Mutating a minibinder against a Shouchella DUF2642 protein

The target was a DUF2642 domain-containing protein from Shouchella.

Target sequence: MSNKAEWQLHDPYVYGMLAKQIGTTIGVQTTRGALRGILKAVQPDHLVVEMGGTPFYVRSQQIIWVHPAKVHQAKAQQVKQKN

Starting binder: SNHVTQAEIIEAMDYAMQLAEKELSLDERFDVMEEWFNEHGKGYLESDRKYSMEELKQHVRDFWEAKKAQ

Computed backbone of the complex, before any changes:
Amino acid sequence: MSNKAEWQLHDPYVYGMLAKQIGTTIGVQTTRGALRGILKAVQPDHLVVEMGGTPFYVRSQQIIWVHPAKVHQAKAQQVKQKN
Amino acid sequence: SNHVTQAEIIEAMDYAMQLAEKELSLDERFDVMEEWFNEHGKGYLESDRKYSMEELKQHVRDFWEAKKAQ
């Protein structure tokens, strides 16, 4: 259904938690594949996930799950690096 | 359409995840997929030319083989 209530009403906790995570990196499993990027916006019918500076518009109906994630990088930023 | 779509890019990235599945952890596979996107996939998405899914997958294969040879 194109009823936005299904996203907001049936998944109110997911929707609410995602709104608090705007600006953070998340992983999204979609029906076509997964992506990881910065959550830029949470709309009633889609997410905007920015990967490599490119916004991806992921419809709620195509989302299987969302999880916190980090851009994987060398631990150099958390410990001395540049040996 | 005469442009590569976001859905086609997602499918190409999923293919990269599949190629690396036996050798890399999940986090490492995301890193490889994102690297492909930043180095190549974004260019396909922004191109005025249409590329077939087979062309995209071939470029993903070439990328993965080159990365493995490092």
């Amino acid at each position: 259904m194109s009823n936005k209530a299904e996203w907001q009403l049936h998944d109110p906790y997911v929707y609410g938690m995602l709104a608090k995570q705007i600006g953070t990196t998340i992983g999204v499993q979609t029906t076509r594949g997964a992506l990881r990027g910065i959550l830029k916006a949470v709309q009633p019918d889609h997410l905007v996930v920015e990967m490599g500076g490119t916004p991806f518009y992921v419809r709620s109906q195509q989302i299987i799950w969302v999880h916190p994630a980090k851009v994987h990088q060398a631990k150099a930023q958390q410990v001395k690096q540049k040996n | 359409s005469n442009h590569v779509t976001q859905a086609e890019i997602i499918e190409a990235m999923d293919y990269a995840m599949q190629l690396a599945e036996k050798e890399l952890s999940l986090d490492e596979r995301f890193d490889v997929m994102e690297e492909w996107f930043n180095e190549h996939g974004k260019g396909y998405l922004e191109s005025d030319r249409k590329y077939s899914m087979e062309e995209l997958k071939q470029h993903v294969r070439d990328f993965w083989e080159a990365k493995k040879a490092q």

Nothing here was measured, and every structure and outcome is a computed prediction.

1. Lysine in place of the binder's Ile10 made predicted binding far weaker. The isoleucine had rested against target Arg32, Gly33, Leu35 and Phe56, whereas the mutant could not be placed reliably. Burying a charge beside that leucine and phenylalanine was probably costly. The starting design remained the parent.

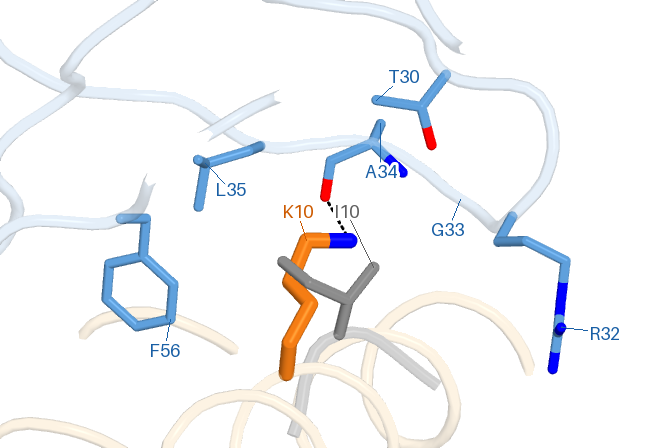
Lysine in place of Ile10, with the old side chain gray, the new one orange and target residues, including Arg32, Leu35 and Phe56, blue. Throughout, dashed lines are the polar contacts of just the one model drawn; the discussion ignores those that don't recur across predictions.

2. Between the parent and a mutant with lysine in place of Glu11 and phenylalanine in place of Asp27, the better predicted binder was the parent, by far. Glu11 had formed a salt bridge with target Arg32, and Asp27 had grazed target Arg36. The mutant found no dependable pose, plausibly because acids were removed near arginines, though either mutation could have been responsible.

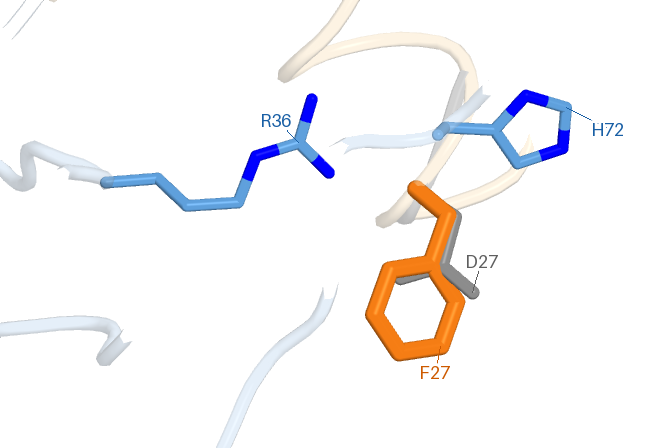
Phenylalanine in place of Asp27, overlaid on the parent's pose, with target Arg36 and His72.

3. With phenylalanine in place of Gln6 and alanine in place of Asn38, the binder was expected to come out far behind the parent. Gln6 had hydrogen-bonded to the backbone of target Pro55 and Tyr57 while lying against Phe56, whereas binder Asn38 only brushed target Gly52. Phenylalanine cannot make those bonds, which may explain why the mutant's placement became uncertain.

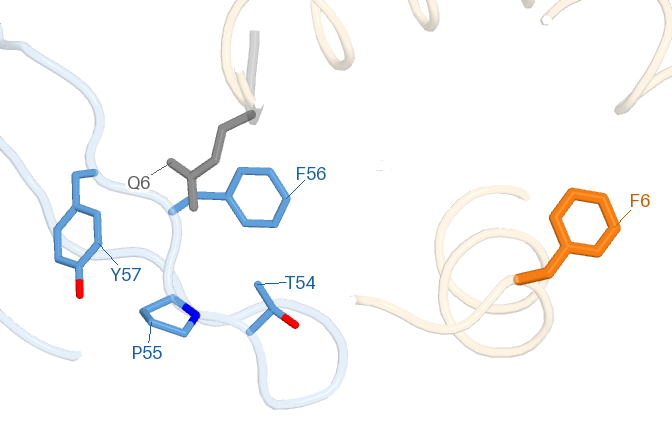
Phenylalanine in place of Gln6, overlaid on the parent's pose, with target Pro55, Phe56 and Tyr57.

4. For leucine in place of Phe30 with histidine in place of Lys42, predicted binding deteriorated sharply. The phenyl ring had covered target Ala34, Leu35 and Arg36, but leucine reached only Arg36. Histidine traded the lysine's hydrogen bond to the backbone of target Gly52 for one to Thr54. Reduced coverage of the strand seemed the likelier cause, although neither mutation was tried alone.

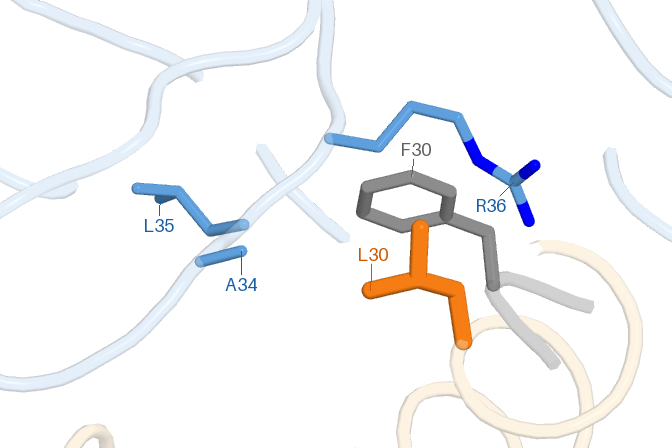
Leucine in place of Phe30, with target Ala34, Leu35 and Arg36.

5. Phenylalanine in place of Gln6, now with asparagine in place of Asp31, severely impaired modelled binding. No convincing complex emerged. Asp31 had made a salt bridge with target Arg36 and a hydrogen bond to His72, so losing its charge may have compounded the loss of the glutamine's bonds.

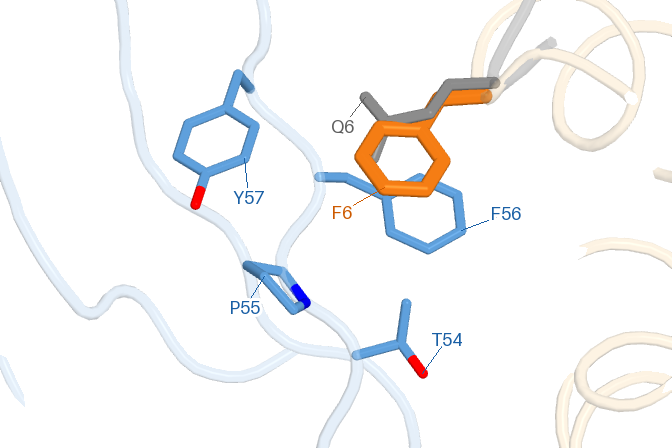
Phenylalanine in place of Gln6, with target Thr54 through Tyr57.

6. Serine in place of Gln6 made predicted binding weaker. Serine still touched target Phe56, but the backbone hydrogen bonds disappeared, as did the contact between binder Ile9 and that same ring. Polarity alone was apparently insufficient without the glutamine's reach.

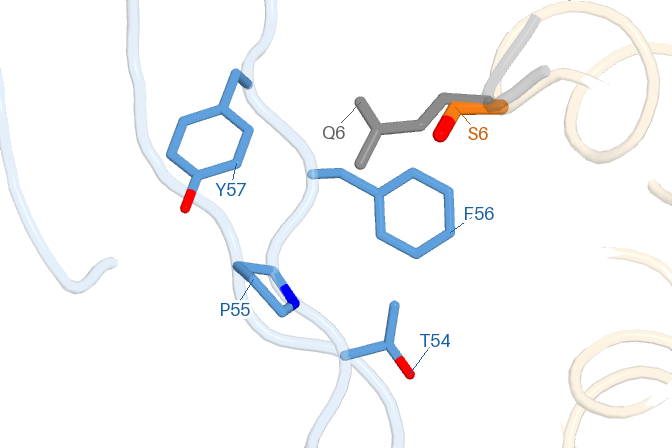
Serine in place of Gln6, with target Thr54 through Tyr57.

7. Of the parent and a mutant with tyrosine in place of Ile10, the parent was predicted to bind much better. The isoleucine's packing around target Leu35 and Phe56 gave way to an ill-defined complex, suggesting that the site could not accommodate a large, hydroxyl-bearing ring.

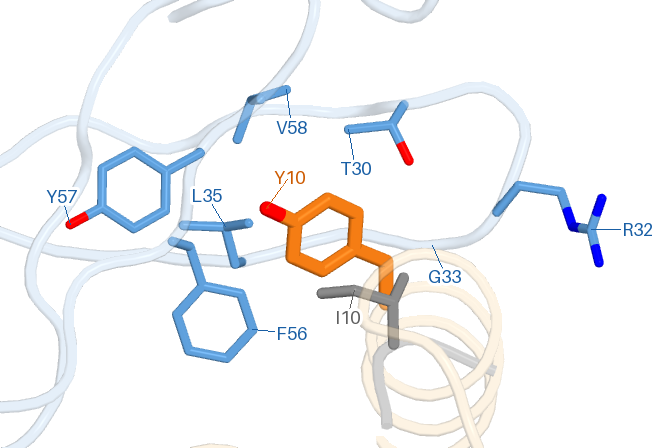
Tyrosine in place of Ile10, with target Arg32, Gly33, Leu35 and Phe56.

8. A mutant with serine in place of Ile10 and methionine in place of Phe37 was expected to trail the parent badly. It had no settled position on the target. Phe37 had lain against target Met51, Thr54 and Phe56, so both mutations altered the packing around Phe56. A small, polar serine probably replaced isoleucine poorly, but this pair could not separate the effects.

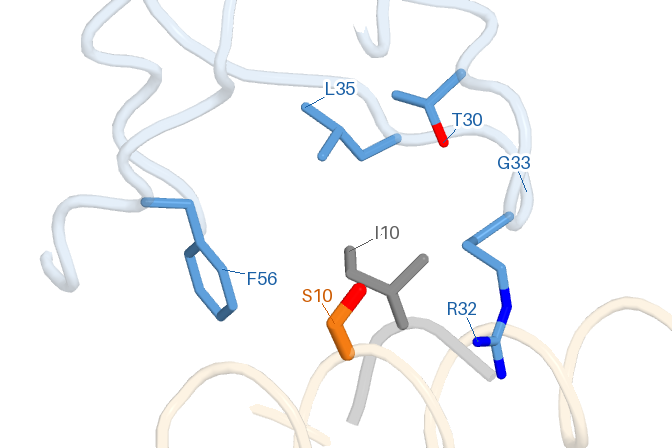
Serine in place of Ile10, with target Arg32, Gly33, Leu35 and Phe56.

9. With tryptophan in place of Gln6, computed binding fell steeply. The model no longer docked the binder with any certainty. Extra aromatic surface near target Phe56 was apparently no substitute for an amide bonded to the strand's backbone.

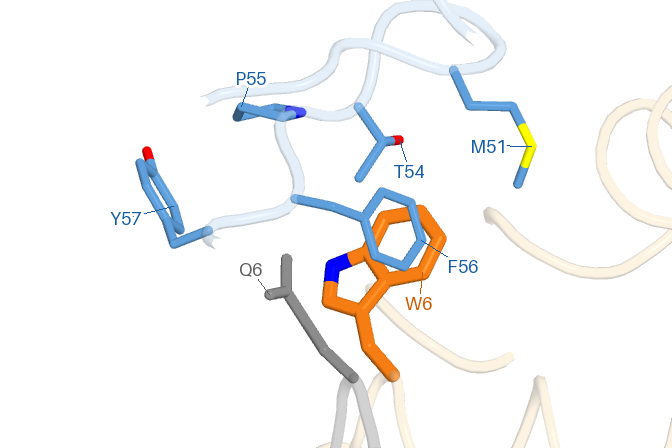
Tryptophan in place of Gln6, overlaid on the parent's pose, with target Pro55, Phe56 and Tyr57.

10. Tyrosine in place of Phe30 with methionine in place of Phe37 hardly moved predicted binding, and the parent was retained. Tyrosine still covered target Ala34 through Arg36, and methionine kept target Met51, Thr54 and Phe56 while adding Gly52. Elsewhere, target Arg32 exchanged contact with binder Ile10 for Ala7, and target Gly52 lost its bond to binder Lys42 but met Asn38. Tolerance of methionine here pointed to serine as the main problem in mutant 8.

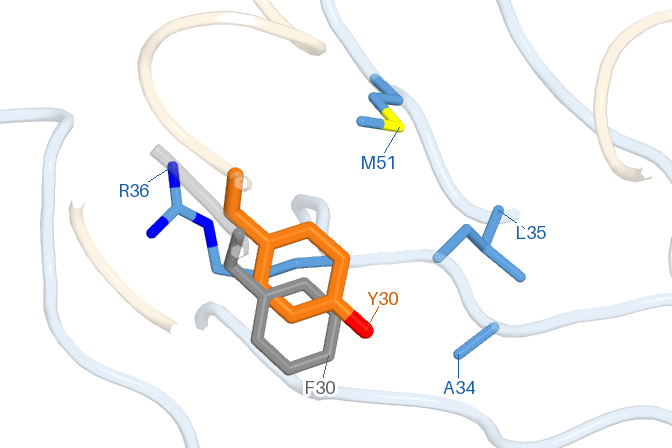
Tyrosine in place of Phe30, with target Ala34, Leu35, Arg36 and Met51.

11. Leucine in place of both Glu11 and Lys42 made modelled binding much weaker. Leucine could supply neither the salt bridge to target Arg32 nor the hydrogen bond to target Gly52, and no trustworthy pose remained. Since mutant 10 had managed without the latter bond, Glu11 looked like the greater loss.

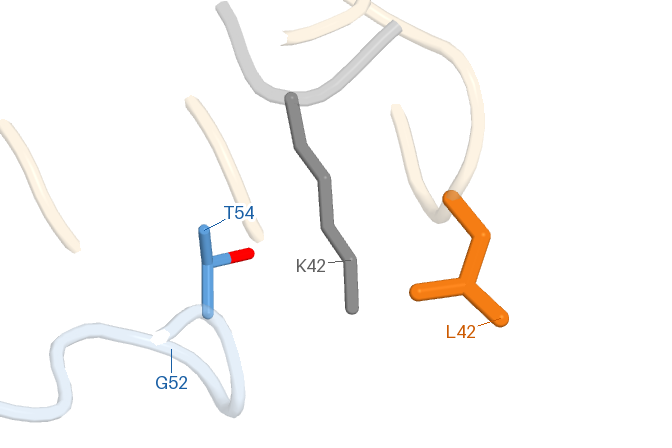
Leucine in place of Lys42, overlaid on the parent's pose, with target Gly52 and Thr54.

12. Between the parent and a mutant with proline in place of Asn2 and glutamate in place of Ala7, the better predicted binder was the mutant, which became the new parent. Neither original residue had consistently touched the target, nor did the proline in its loop. Glu7, on the first helix, just reached target Arg32 and Gln62. An acid near the arginine may have helped, but such faint contacts did not settle the cause.

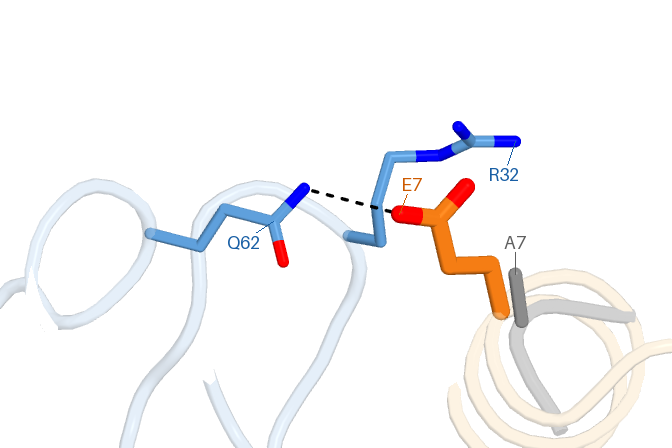
Glutamate in place of Ala7, with target Arg32 and Gln62.

13. Leucine in place of both Gln6 and Glu11 was expected to leave the binder far behind its new parent. The mutations removed the groups that bonded to the backbone of target Pro55 and Tyr57 and paired with Arg32. The pose became unreliable, presumably because hydrocarbon could do neither job.

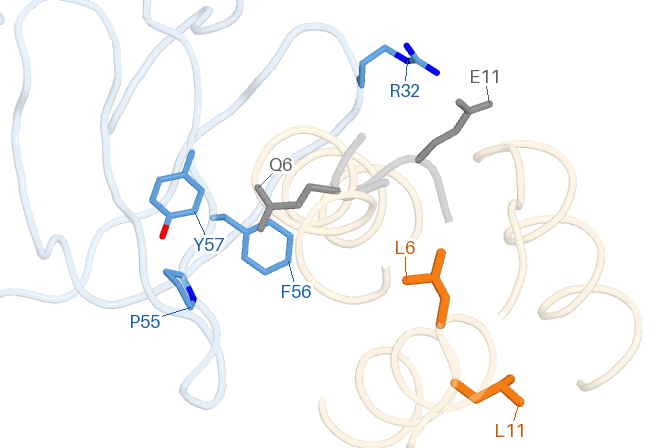
Leucines in place of Gln6 and Glu11, overlaid on the parent's pose, with target Arg32 and Pro55 through Tyr57.

14. With glutamate in place of Lys22, predicted binding stayed about the same. Neither side chain made lasting contact with the target, which probably explained why reversing the charge mattered so little. The mutation was not kept.

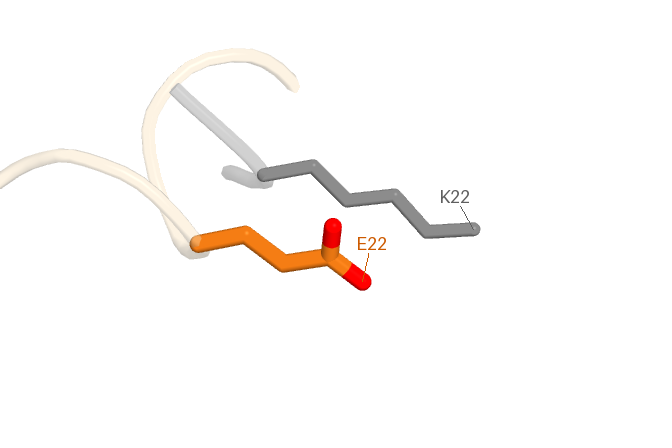
Glutamate in place of Lys22, with no target residue near enough to draw.

15. Methionine in place of Ile9 with aspartate in place of Glu35 improved predicted binding, and both were carried forward. Methionine leaned on target Phe56 as isoleucine had. Asp35 hydrogen-bonded to target His72, whereas the longer glutamate had lacked a steady partner. Binder Asp27 also gained contact with target Lys70, and binder Asp31 met target Gln73 and bonded to its backbone. Closer engagement of the second helix was a plausible cause, though neither mutation could be credited alone.

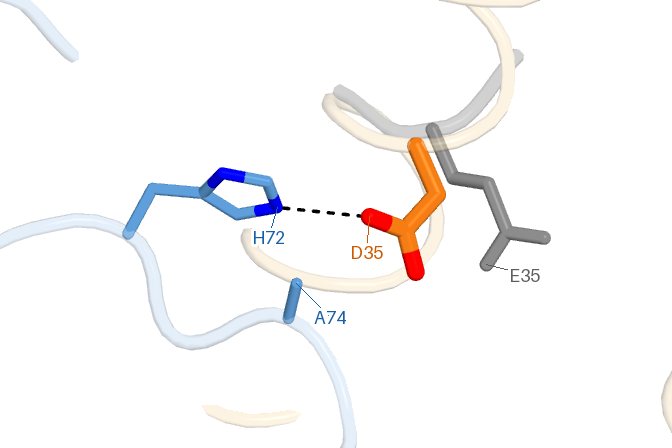
Aspartate in place of Glu35, with target His72 and Ala74.

16. Methionine in place of Glu7 made no appreciable difference to computed binding, so the parent stood. Methionine settled against target Arg32 and Gln62, where glutamate had only skimmed the arginine. However, the recently gained contacts with target Lys70 and Gln73 vanished, perhaps cancelling any benefit.

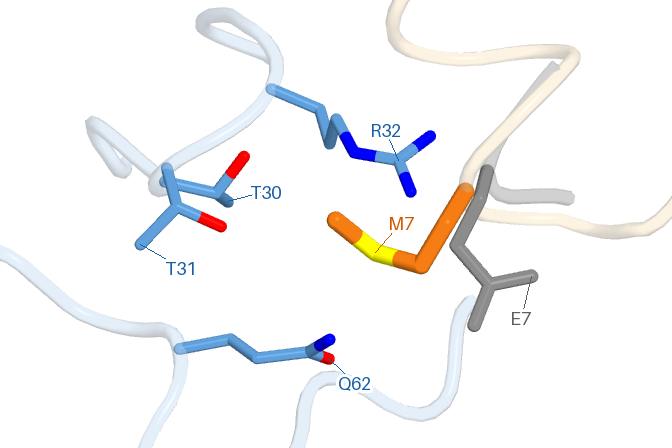
Methionine in place of Glu7, with target Arg32 and Gln62.

17. Of the parent and a mutant with proline in place of Gln6 and serine in place of Glu34, the prediction strongly favored the parent. Glu34 had formed a salt bridge with target Arg36 and touched Met51 and His72. Serine lacks its charge and length, while proline lacks the glutamine's side-chain amide and can distort a helix. Either could have left the mutant without a well-defined pose.

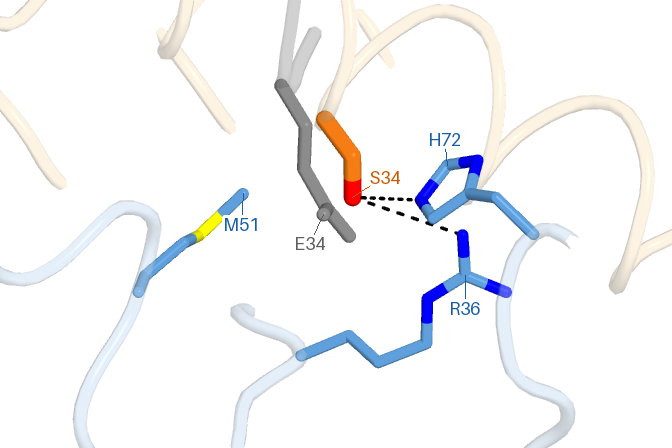
Serine in place of Glu34, with target Arg36, Met51 and His72.

18. With tryptophan in place of Asp35 and aspartate in place of Lys42, the binder was expected to fall far short of the parent. The original residues had hydrogen-bonded to target His72 and the Gly52 backbone, respectively, and the mutant could not be positioned confidently. Bulk near the histidine or an acid near the backbone carbonyl might have been responsible.

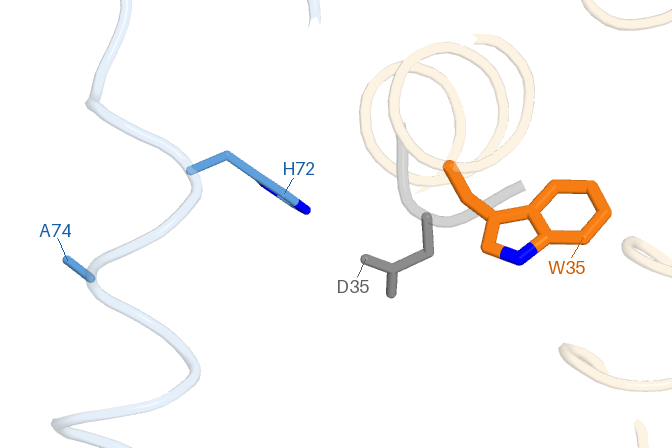
Tryptophan in place of Asp35, with target His72 and Ala74.

19. With glutamine in place of Met33, predicted binding improved, and the mutation was kept. Packing against target Met51 gave way to a hydrogen bond to the backbone of target Ala34. Binder Asp14 also bonded to that backbone, binder Glu7 bonded to target Gln62, and binder Phe30 reached target His67. These gains apparently outweighed the lost packing of binder Ile10, Asp31 and Glu34 against target Leu35, Gln73 and Arg36, respectively.

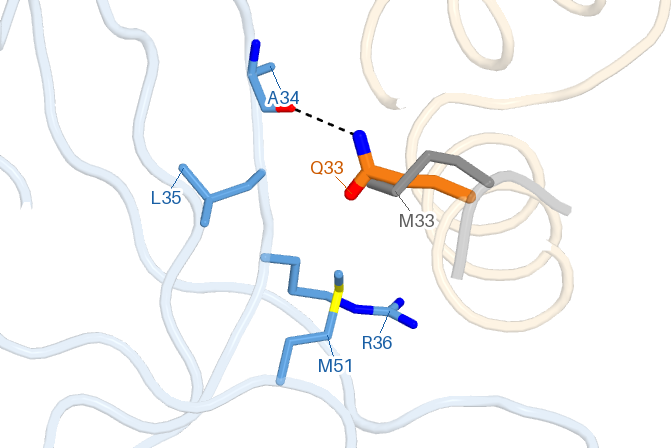
Glutamine in place of Met33, with target Ala34, Leu35, Arg36 and Met51.

Mutant 19 was the best design overall and was predicted to bind far better than the start, with a confidently modelled interface. It carried Pro2, Glu7, Met9, Gln33 and Asp35.

Final binder: SPHVTQEEMIEAMDYAMQLAEKELSLDERFDVQEDWFNEHGKGYLESDRKYSMEELKQHVRDFWEAKKAQ

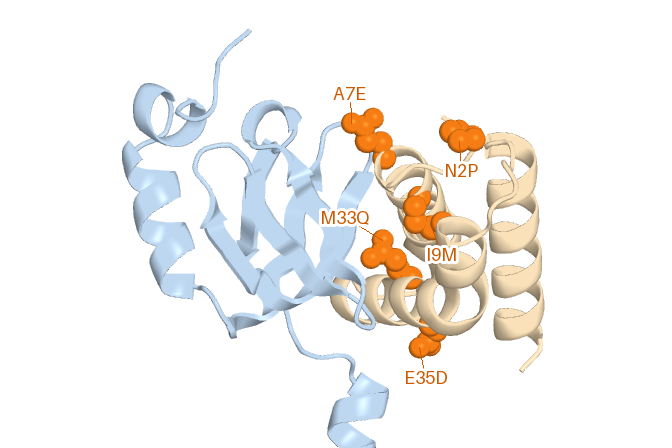
The final complex, with the target pale blue, the binder pale orange and side chains that differ from the start as orange spheres.

Taken together, the predictions favored hydrophobic packing around target Met51 and Phe56, supplied by binder Met9, Ile10, Met13 and Phe37. Position 10 did best with isoleucine, while methionine at 37 was tolerated alongside tyrosine at 30. An aromatic ring at 30 appeared best suited to covering target Ala34 through Arg36.

Around that core, they favored side chains that reached the target's backbone: Gln6 to target Pro55 and Tyr57, and Gln33 to target Ala34. They also favored acids facing the target's basic and polar groups, with binder Glu7 and Glu11 at target Arg32, binder Asp31 and Glu34 at target Arg36, binder Asp27 at target Lys70, and binder Asp35 at target His72.

The predictions argued most clearly against replacing Gln6 or putting lysine or tyrosine at position 10. Every mutant that removed Glu11, Asp27, Asp31, Glu34, Asp35 or Lys42 also fared badly, but those mutations always came in pairs, so the case for each residue was less certain, especially for Lys42, which was absent from the final interface.